The starting design is an 87-residue minibinder that meets its target, a BrnT family toxin from Pseudomonadota, through its first two helices and the loop between them.

Target sequence: MKFEWDEDKSVRNARKRGLPFEFAVPMFDGPCLEVSDDRQDYGETRIKALGVVSGRVLVCVYTWRGGNRRIISLRKANRKEADEYDRTFPG

Starting design: MLLKELERMLKNFEAIEKSEDYDLPIVLDYFVNFLLRVDPDISEEIIEKYKKLKSGSLSSDEAIEFQRLLKERLKELIEEEKKKEKQ

Folding the sequences together gives this model.
Amino acid sequence: MKFEWDEDKSVRNARKRGLPFEFAVPMFDGPCLEVSDDRQDYGETRIKALGVVSGRVLVCVYTWRGGNRRIISLRKANRKEADEYDRTFPG
Amino acid sequence: MLLKELERMLKNFEAIEKSEDYDLPIVLDYFVNFLLRVDPDISEEIIEKYKKLKSGSLSSDEAIEFQRLLKERLKELIEEEKKKEKQ
């Protein structure tokens, strides 16, 4: 098992943003731009990953749980994020 | 196991439909690739519409119809799996 998530959060994200968390899974088969964020009060490191799914740059926040990526949030990249991705991985 | 995965996919499909703004190409691409993995009787119509999606020649009206077609096929697969579990 490489991925996990809270199913209720995934369904809420699908309802709010049109992106159930499993839409992020293929993003990690291609190049990703990842930044660690360890400022959280919960004592865990969160990773923000930019990657492409079906021609769109998405932003996935996850944390490691053992050998699995636990997905916390998923959204479309904003313009600055998409531009940063395209500069890093020119197509 | 297949029935639970199919029901989860339908739940996701219906949740996406309630979104005020979703990306139809992402949705269509995801659900077609799911059906290609699990549906041995996937129709020629679905395959033809997918080719149009990938080539950029799928009109807005066709994309809306394609979304409906994928949802109906998912429902059919669920009914078929329920019958197998009763036999």
């Amino acid at each position: 098992m490489k991925f996990e998530w809270d199913e209720d959060k995934s369904v809420r994200n699908a309802r709010k943003r049109g992106l159930p968390f499993e839409f992020a899974v293929p993003m990690f088969d291609g190049p990703c731009l990842e930044v660690s964020d360890d400022r959280q009060d919960y004592g865990e490191t969160r990773i923000k990953a930019l990657g492409v799914v079906s021609g769109r740059v998405l932003v996935c926040v996850y944390t490691w749980r053992g050998g699995n990526r636990r997905i916390i949030s998923l959204r479309k990249a904003n313009r600055k994020e998409a531009d940063e991705y395209d500069r890093t991985f020119p197509g | 196991m297949l029935l639970k995965e199919l029901e989860r996919m339908l739940k996701n499909f219906e949740a996406i439909e309630k979104s005020e703004d979703y990306d139809l190409p992402i949705v269509l691409d995801y659900f077609v690739n799911f059906l290609l993995r699990v549906d041995p009787d996937i129709s020629e119509e679905i395959i033809e519409k997918y080719k149009k999606l990938k080539s950029g020649s799928l009109s807005s009206d066709e994309a809306i119809e394609f979304q409906r077609l994928l949802k109906e096929r998912l429902k059919e697969l669920i009914e078929e799996e329920k019958k197998k579990e009763k036999q």

The binder's first helix lies against the target's helical residues E7, V11, A14 and R15 and the loop that follows. Its second helix covers the target's E22 and F23 and reaches toward S54 and R56. All structures here are models, and every shift in binding is a prediction, not a measurement. Each candidate is compared with the parent sequence, the best design up to that point.

What happens when the charge is reversed with D23→K? In the binder's loop, D23 forms a salt bridge with the target's R56. Computed binding drops sharply, and the model can no longer place the binder with confidence. Lysine probably turns an attraction into a repulsion, since the target's R56 and nearby K76 are both positive.

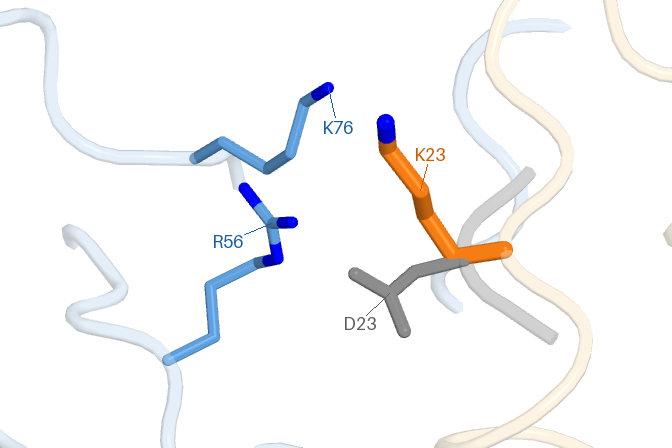
D23→K beside the target's R56 and K76, with the old side chain in gray, the new one in orange and target residues in blue. Dashes in these pictures mark polar contacts in a single prediction; the description keeps to bonds found in a majority of the models.

How does R8→Q fare in the first helix? The binder's R8 rests against the target's E7 and makes a salt bridge with its E22. Computed binding goes down. Glutamine only grazes E7, V11 and E22, and a shorter, neutral side chain seems a poor match for this acidic patch.

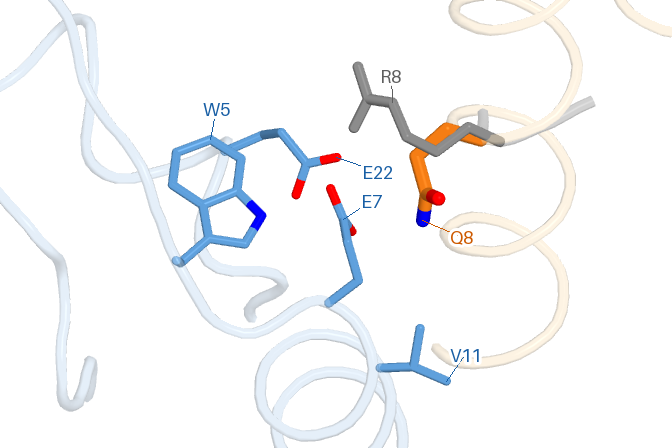
R8→Q with the target's W5, E7, V11 and E22.

What does F31→I do in the second helix? The binder's F31 just brushes the target's F23. The change lowers computed binding. Isoleucine keeps no lasting contact with the target, and the first helix shifts: S19 gains packing and a backbone hydrogen bond with the target's R15, while K11 leaves V11. The ring may help hold the binder's helices in position.

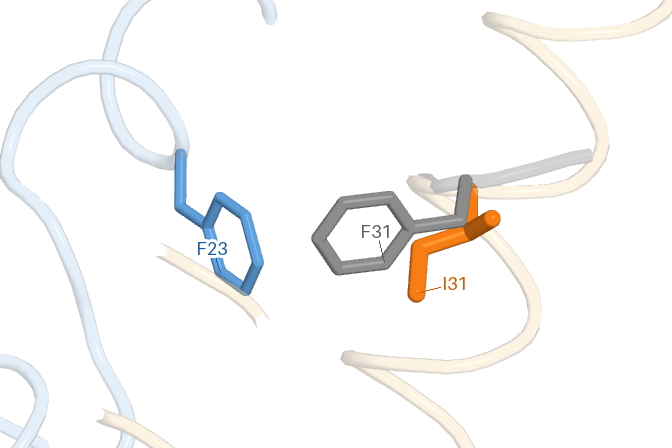
F31→I next to the target's F23.

What about a larger ring, Y30→W? Also in the second helix, Y30 lies against the target's E22 and F23 and hydrogen bonds to E22. Computed binding falls. Tryptophan still touches both residues but makes no hydrogen bond, and its double ring may be too bulky to sit well here.

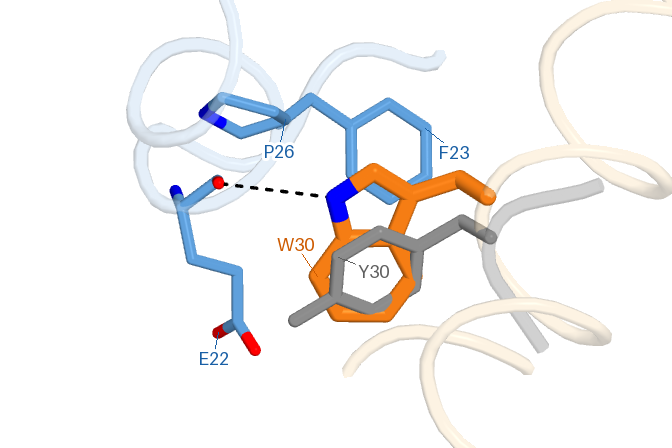
Y30→W with the target's E22, F23 and P26.

How does the first helix respond to A15→M? The binder's small A15 nestles against the target's A14. Computed binding goes down a long way. Methionine meets the target's R15 instead, and the binder's K18 loses its own contact with that arginine. The helices probably approach too closely here to admit a long side chain.

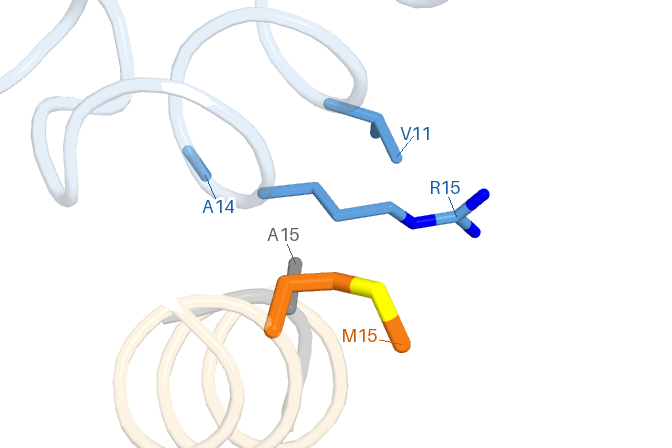
A15→M with the target's V11, A14 and R15.

And A15→H, which swaps the same alanine facing A14 for a polar ring? Computed binding declines, though less than with methionine. Histidine touches the target's V11 and R15 in place of A14, and the binder's K11 comes off V11. A new salt bridge between the binder's D23 and the target's K76 does not make up for it. Both changes suggest that position 15 needs to be small.

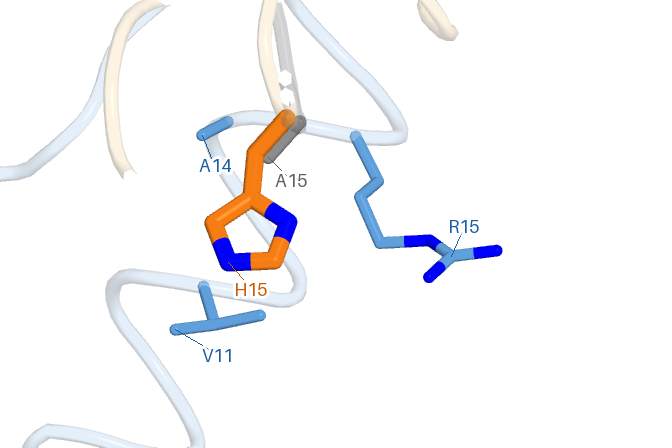
A15→H with the target's V11, A14 and R15.

What follows from I26→E? Early in the second helix, I26 sits against the target's F23 and R56. There is a steep fall in computed binding, and no reliable bound arrangement emerges. Glutamate could in principle pair with arginine, but it would also press a charge against the F23 ring, where a hydrophobic side chain is likely needed.

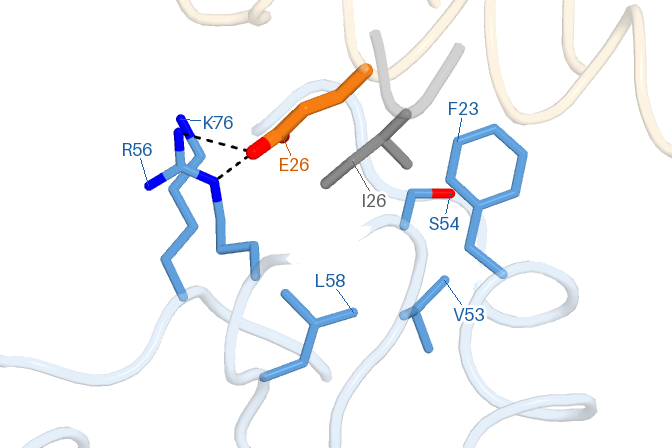
I26→E among the target's F23, V53, S54, R56, L58 and K76.

What is the effect of S19→L? At the start of the binder's loop, S19 lightly skims the target from A14 through G18. Computed binding plunges, and the model cannot settle on how the proteins meet. Serine's light contacts may conceal a tight space, with the target too near to leave room for leucine.

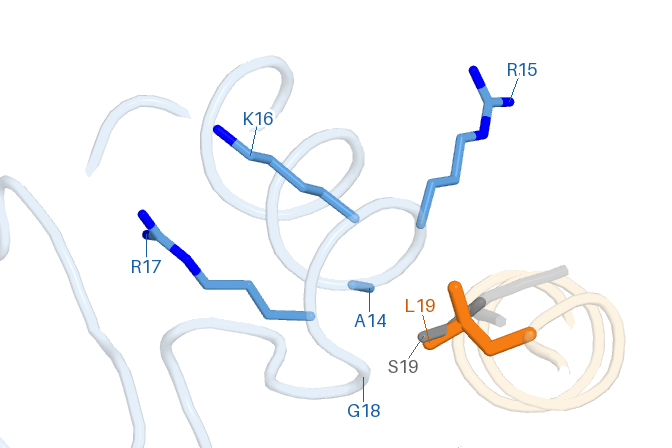
S19→L beside target residues A14 through G18.

Does side-chain length matter in D23→E? This change lengthens the binder's aspartate, the salt-bridge partner of the target's R56, by one carbon. Computed binding holds about level, so the parent sequence stays. Glutamate pairs with both R56 and K76, and the binder's I26 picks up the target's S54. Set beside the lysine result, this suggests that negative charge matters more than exact reach.

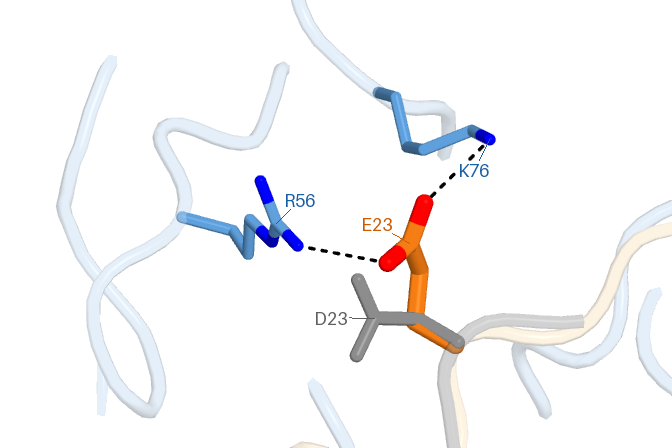
D23→E with the target's R56 and K76.

What does a negative charge do in S19→E? The stretch of target that this serine skims includes the positive R15, K16 and R17. Computed binding goes down heavily, with no trustworthy placement of the binder. A hydrophobic and an acidic replacement have now fared alike, which points to their larger size as the likely problem.

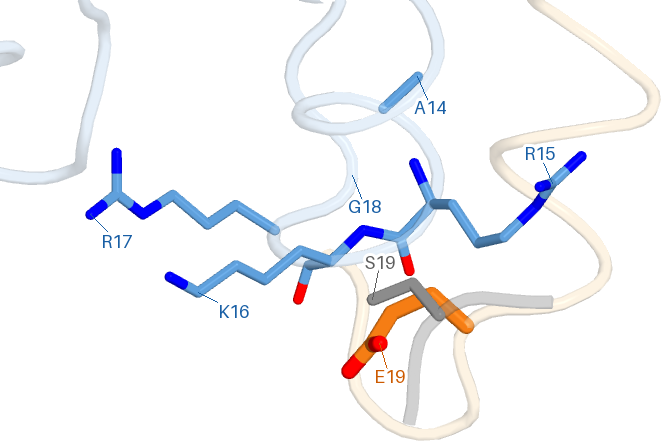
S19→E beside target residues A14 through G18.

How about Y22→R, further along the loop? The binder's Y22 makes only glancing contact with the target's G18. Computed binding is essentially unchanged, and the change is not kept. Arginine brushes R17 and G18, while the binder's D21 gains contact with R17 and a backbone hydrogen bond to K76. The tyrosine ring appears dispensable at this edge of the interface.

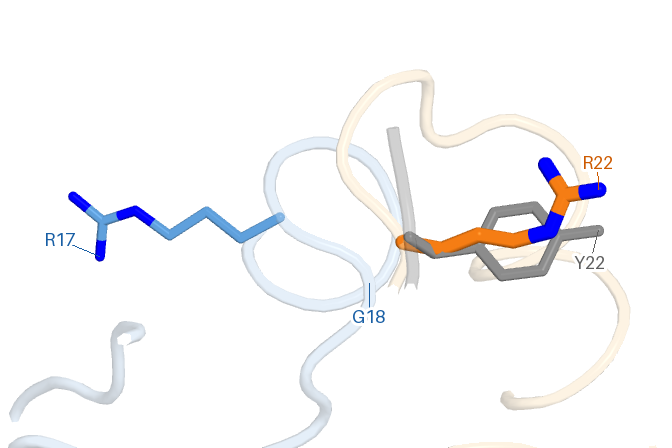
Y22→R near the target's R17 and G18.

And the opposite charge, Y22→E, in place of that same tyrosine beside G18? Down goes computed binding. Glutamate has no persistent target contact, and the binder's K18 slips off the target's R15, although I26 gains the target's L19. The contacts do not clearly explain the loss. One possibility is that another acid between the binder's D21 and D23 unsettles the loop.

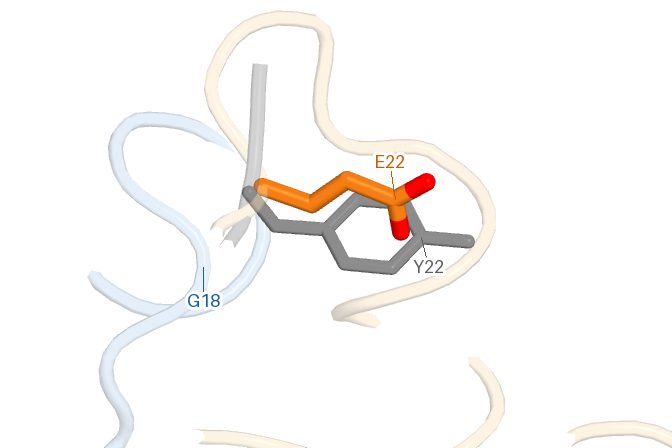
Y22→E near the target's G18.

What comes of K18→E at the end of the first helix? The binder's K18 lies alongside the target's R15. Computed binding goes up, and this candidate becomes the parent sequence. Glutamate keeps the packing and adds a salt bridge to R15. The gain probably comes from replacing a like-charge pairing with an attractive one.

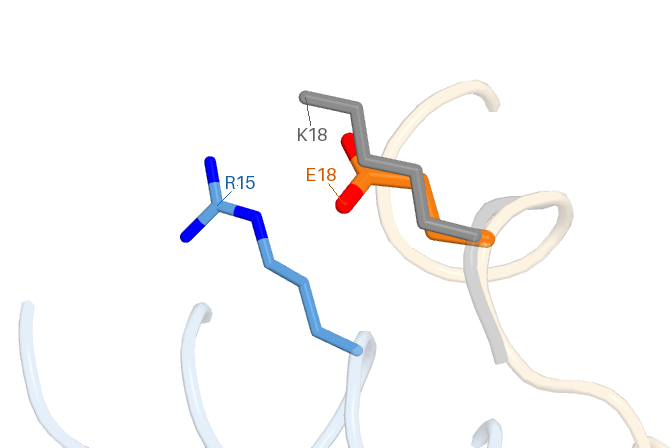
K18→E with the target's R15.

What happens with Y30→F? This removes the hydroxyl from the binder's tyrosine, which hydrogen bonds to the target's E22 and leans on both E22 and F23. Computed binding rises, and F30 joins E18 in the parent sequence. Phenylalanine keeps the packing, and the binder's V27 now reaches F23 too. Tryptophan also gave up the hydrogen bond, so the difference between them likely lies in fit, with the compact ring letting the helix settle closer.

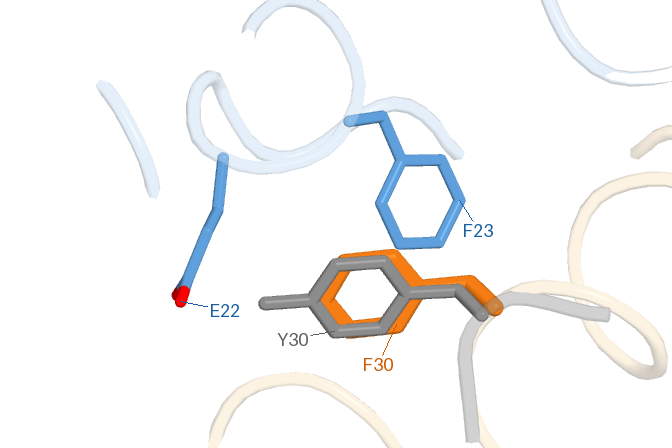
Y30→F with the target's E22 and F23.

How does E18→Y compare? The binder's E18 both packs against the target's R15 and forms a salt bridge with it. The candidate's computed binding is lower, so glutamate stays. Tyrosine retains the packing but cannot form the salt bridge. Lysine, glutamate and tyrosine all touch R15, which suggests that charge is what sets glutamate apart.

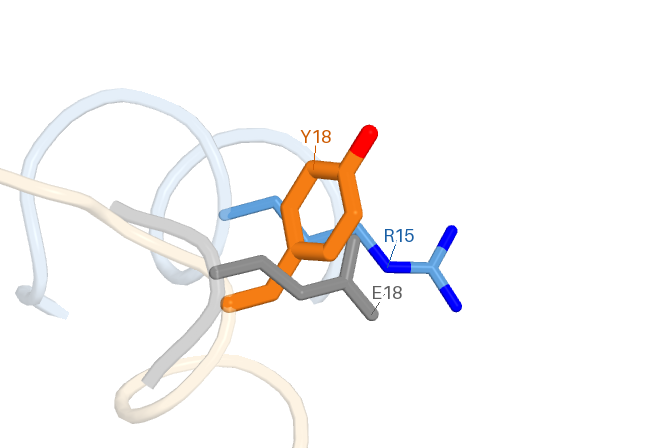
E18→Y with the target's R15.

What does Y50→H do in the binder's third helix? Y50 has no regular contact with the target. Computed binding hardly moves, and the parent sequence is retained. Histidine makes no lasting contact either, as one might expect for a position away from the interface.

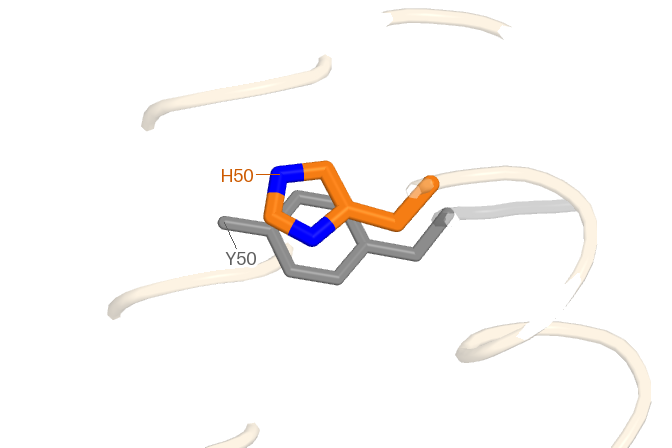
Y50→H, with no target residue close enough to be drawn.

Does the shape of a side chain matter in I26→L? The binder's isoleucine, tucked against the target's F23 and R56, gives way to an isomer that branches one carbon further out. Computed binding improves, and L26 is carried forward with E18 and F30. Leucine keeps those contacts and extends to the target's V53, though the binder's A15 loses touch with A14. Its shape seems to fill this hydrophobic patch better, and leucine also tends to suit helices.

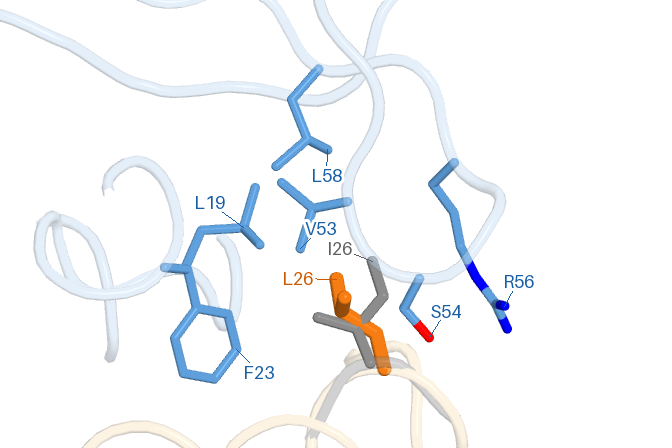
I26→L among the target's L19, F23, V53, S54, R56 and L58.

What about an aromatic ring there, L26→Y? The binder's leucine contacts the target's F23, V53 and R56. Computed binding suffers a large drop. Tyrosine touches L19, F23, V53 and S54 but not R56. The binder's D23 also loses the salt bridge to K76 that it makes in the current parent sequence, and V27 comes away from F23. The ring is probably too big, pushing its neighbors off their partners.

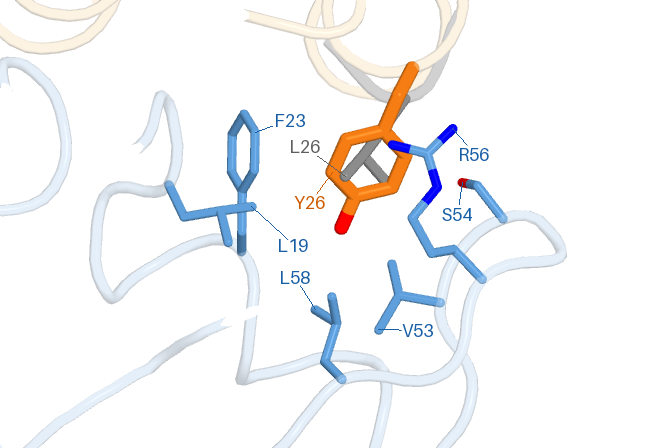
L26→Y among the target's L19, F23, V53, S54, R56 and L58.

How does S19→A turn out? It takes the hydroxyl off the binder's serine that skims the target from A14 through G18. Computed binding stays much the same, and serine is kept. Alanine still grazes A14, R15 and G18. Together with leucine and glutamate, this suggests that the position needs a small side chain and can do without the hydroxyl.

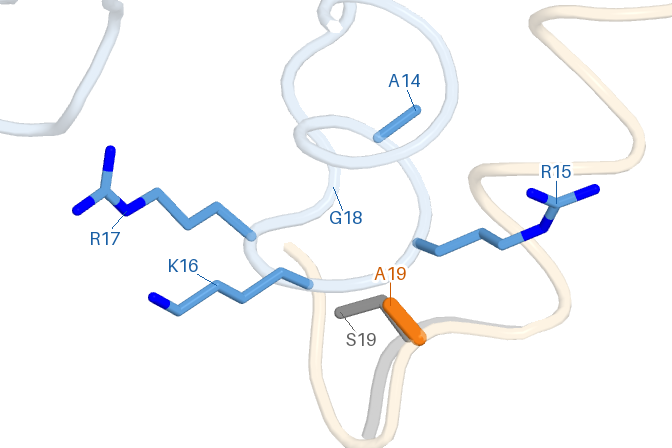
S19→A beside target residues A14 through G18.

The best design overall carries K18→E, I26→L and Y30→F. Its computed binding is far above that of the starting design, and its interface is predicted with confidence.

Final design: MLLKELERMLKNFEAIEESEDYDLPLVLDFFVNFLLRVDPDISEEIIEKYKKLKSGSLSSDEAIEFQRLLKERLKELIEEEKKKEKQ

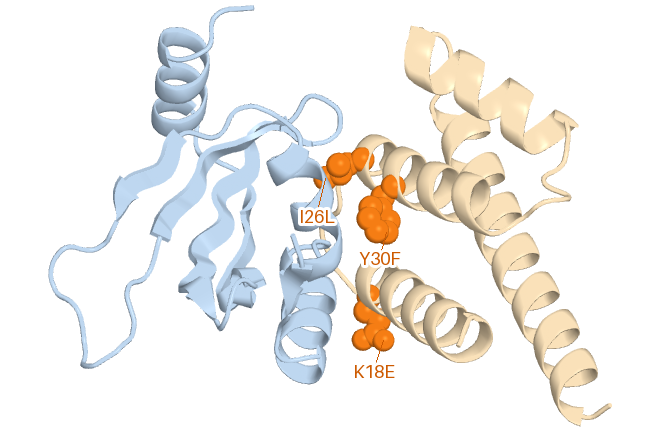
The final complex, with the target in pale blue, the binder in pale orange and the side chains that differ from the start as orange spheres.

For this target, the predictions favor a hydrophobic center flanked by complementary charges. The center is the target's F23, which the binder surrounds with I16, L26, V27, F30 and F31. Position 26 does best with leucine, which also reaches the target's V53, and poorly with glutamate or tyrosine. At position 30, phenylalanine is preferred to tyrosine and tryptophan, even at the cost of a hydrogen bond, and at 31 it is preferred to isoleucine.

Around that center, the predictions favor arginine at binder position 8 for the target's E22, glutamate at 18 for its R15, and either acid at 23 for its R56 and K76. The binder's E5 remains near the like-charged target E22, a pairing that no candidate tests. Where the binder runs close to the target from A14 through G18, small residues are favored: alanine at 15, and serine or alanine at 19. The things to avoid are bulk at those two positions, a positive charge at 18 or 23, and glutamate at 22 or 26.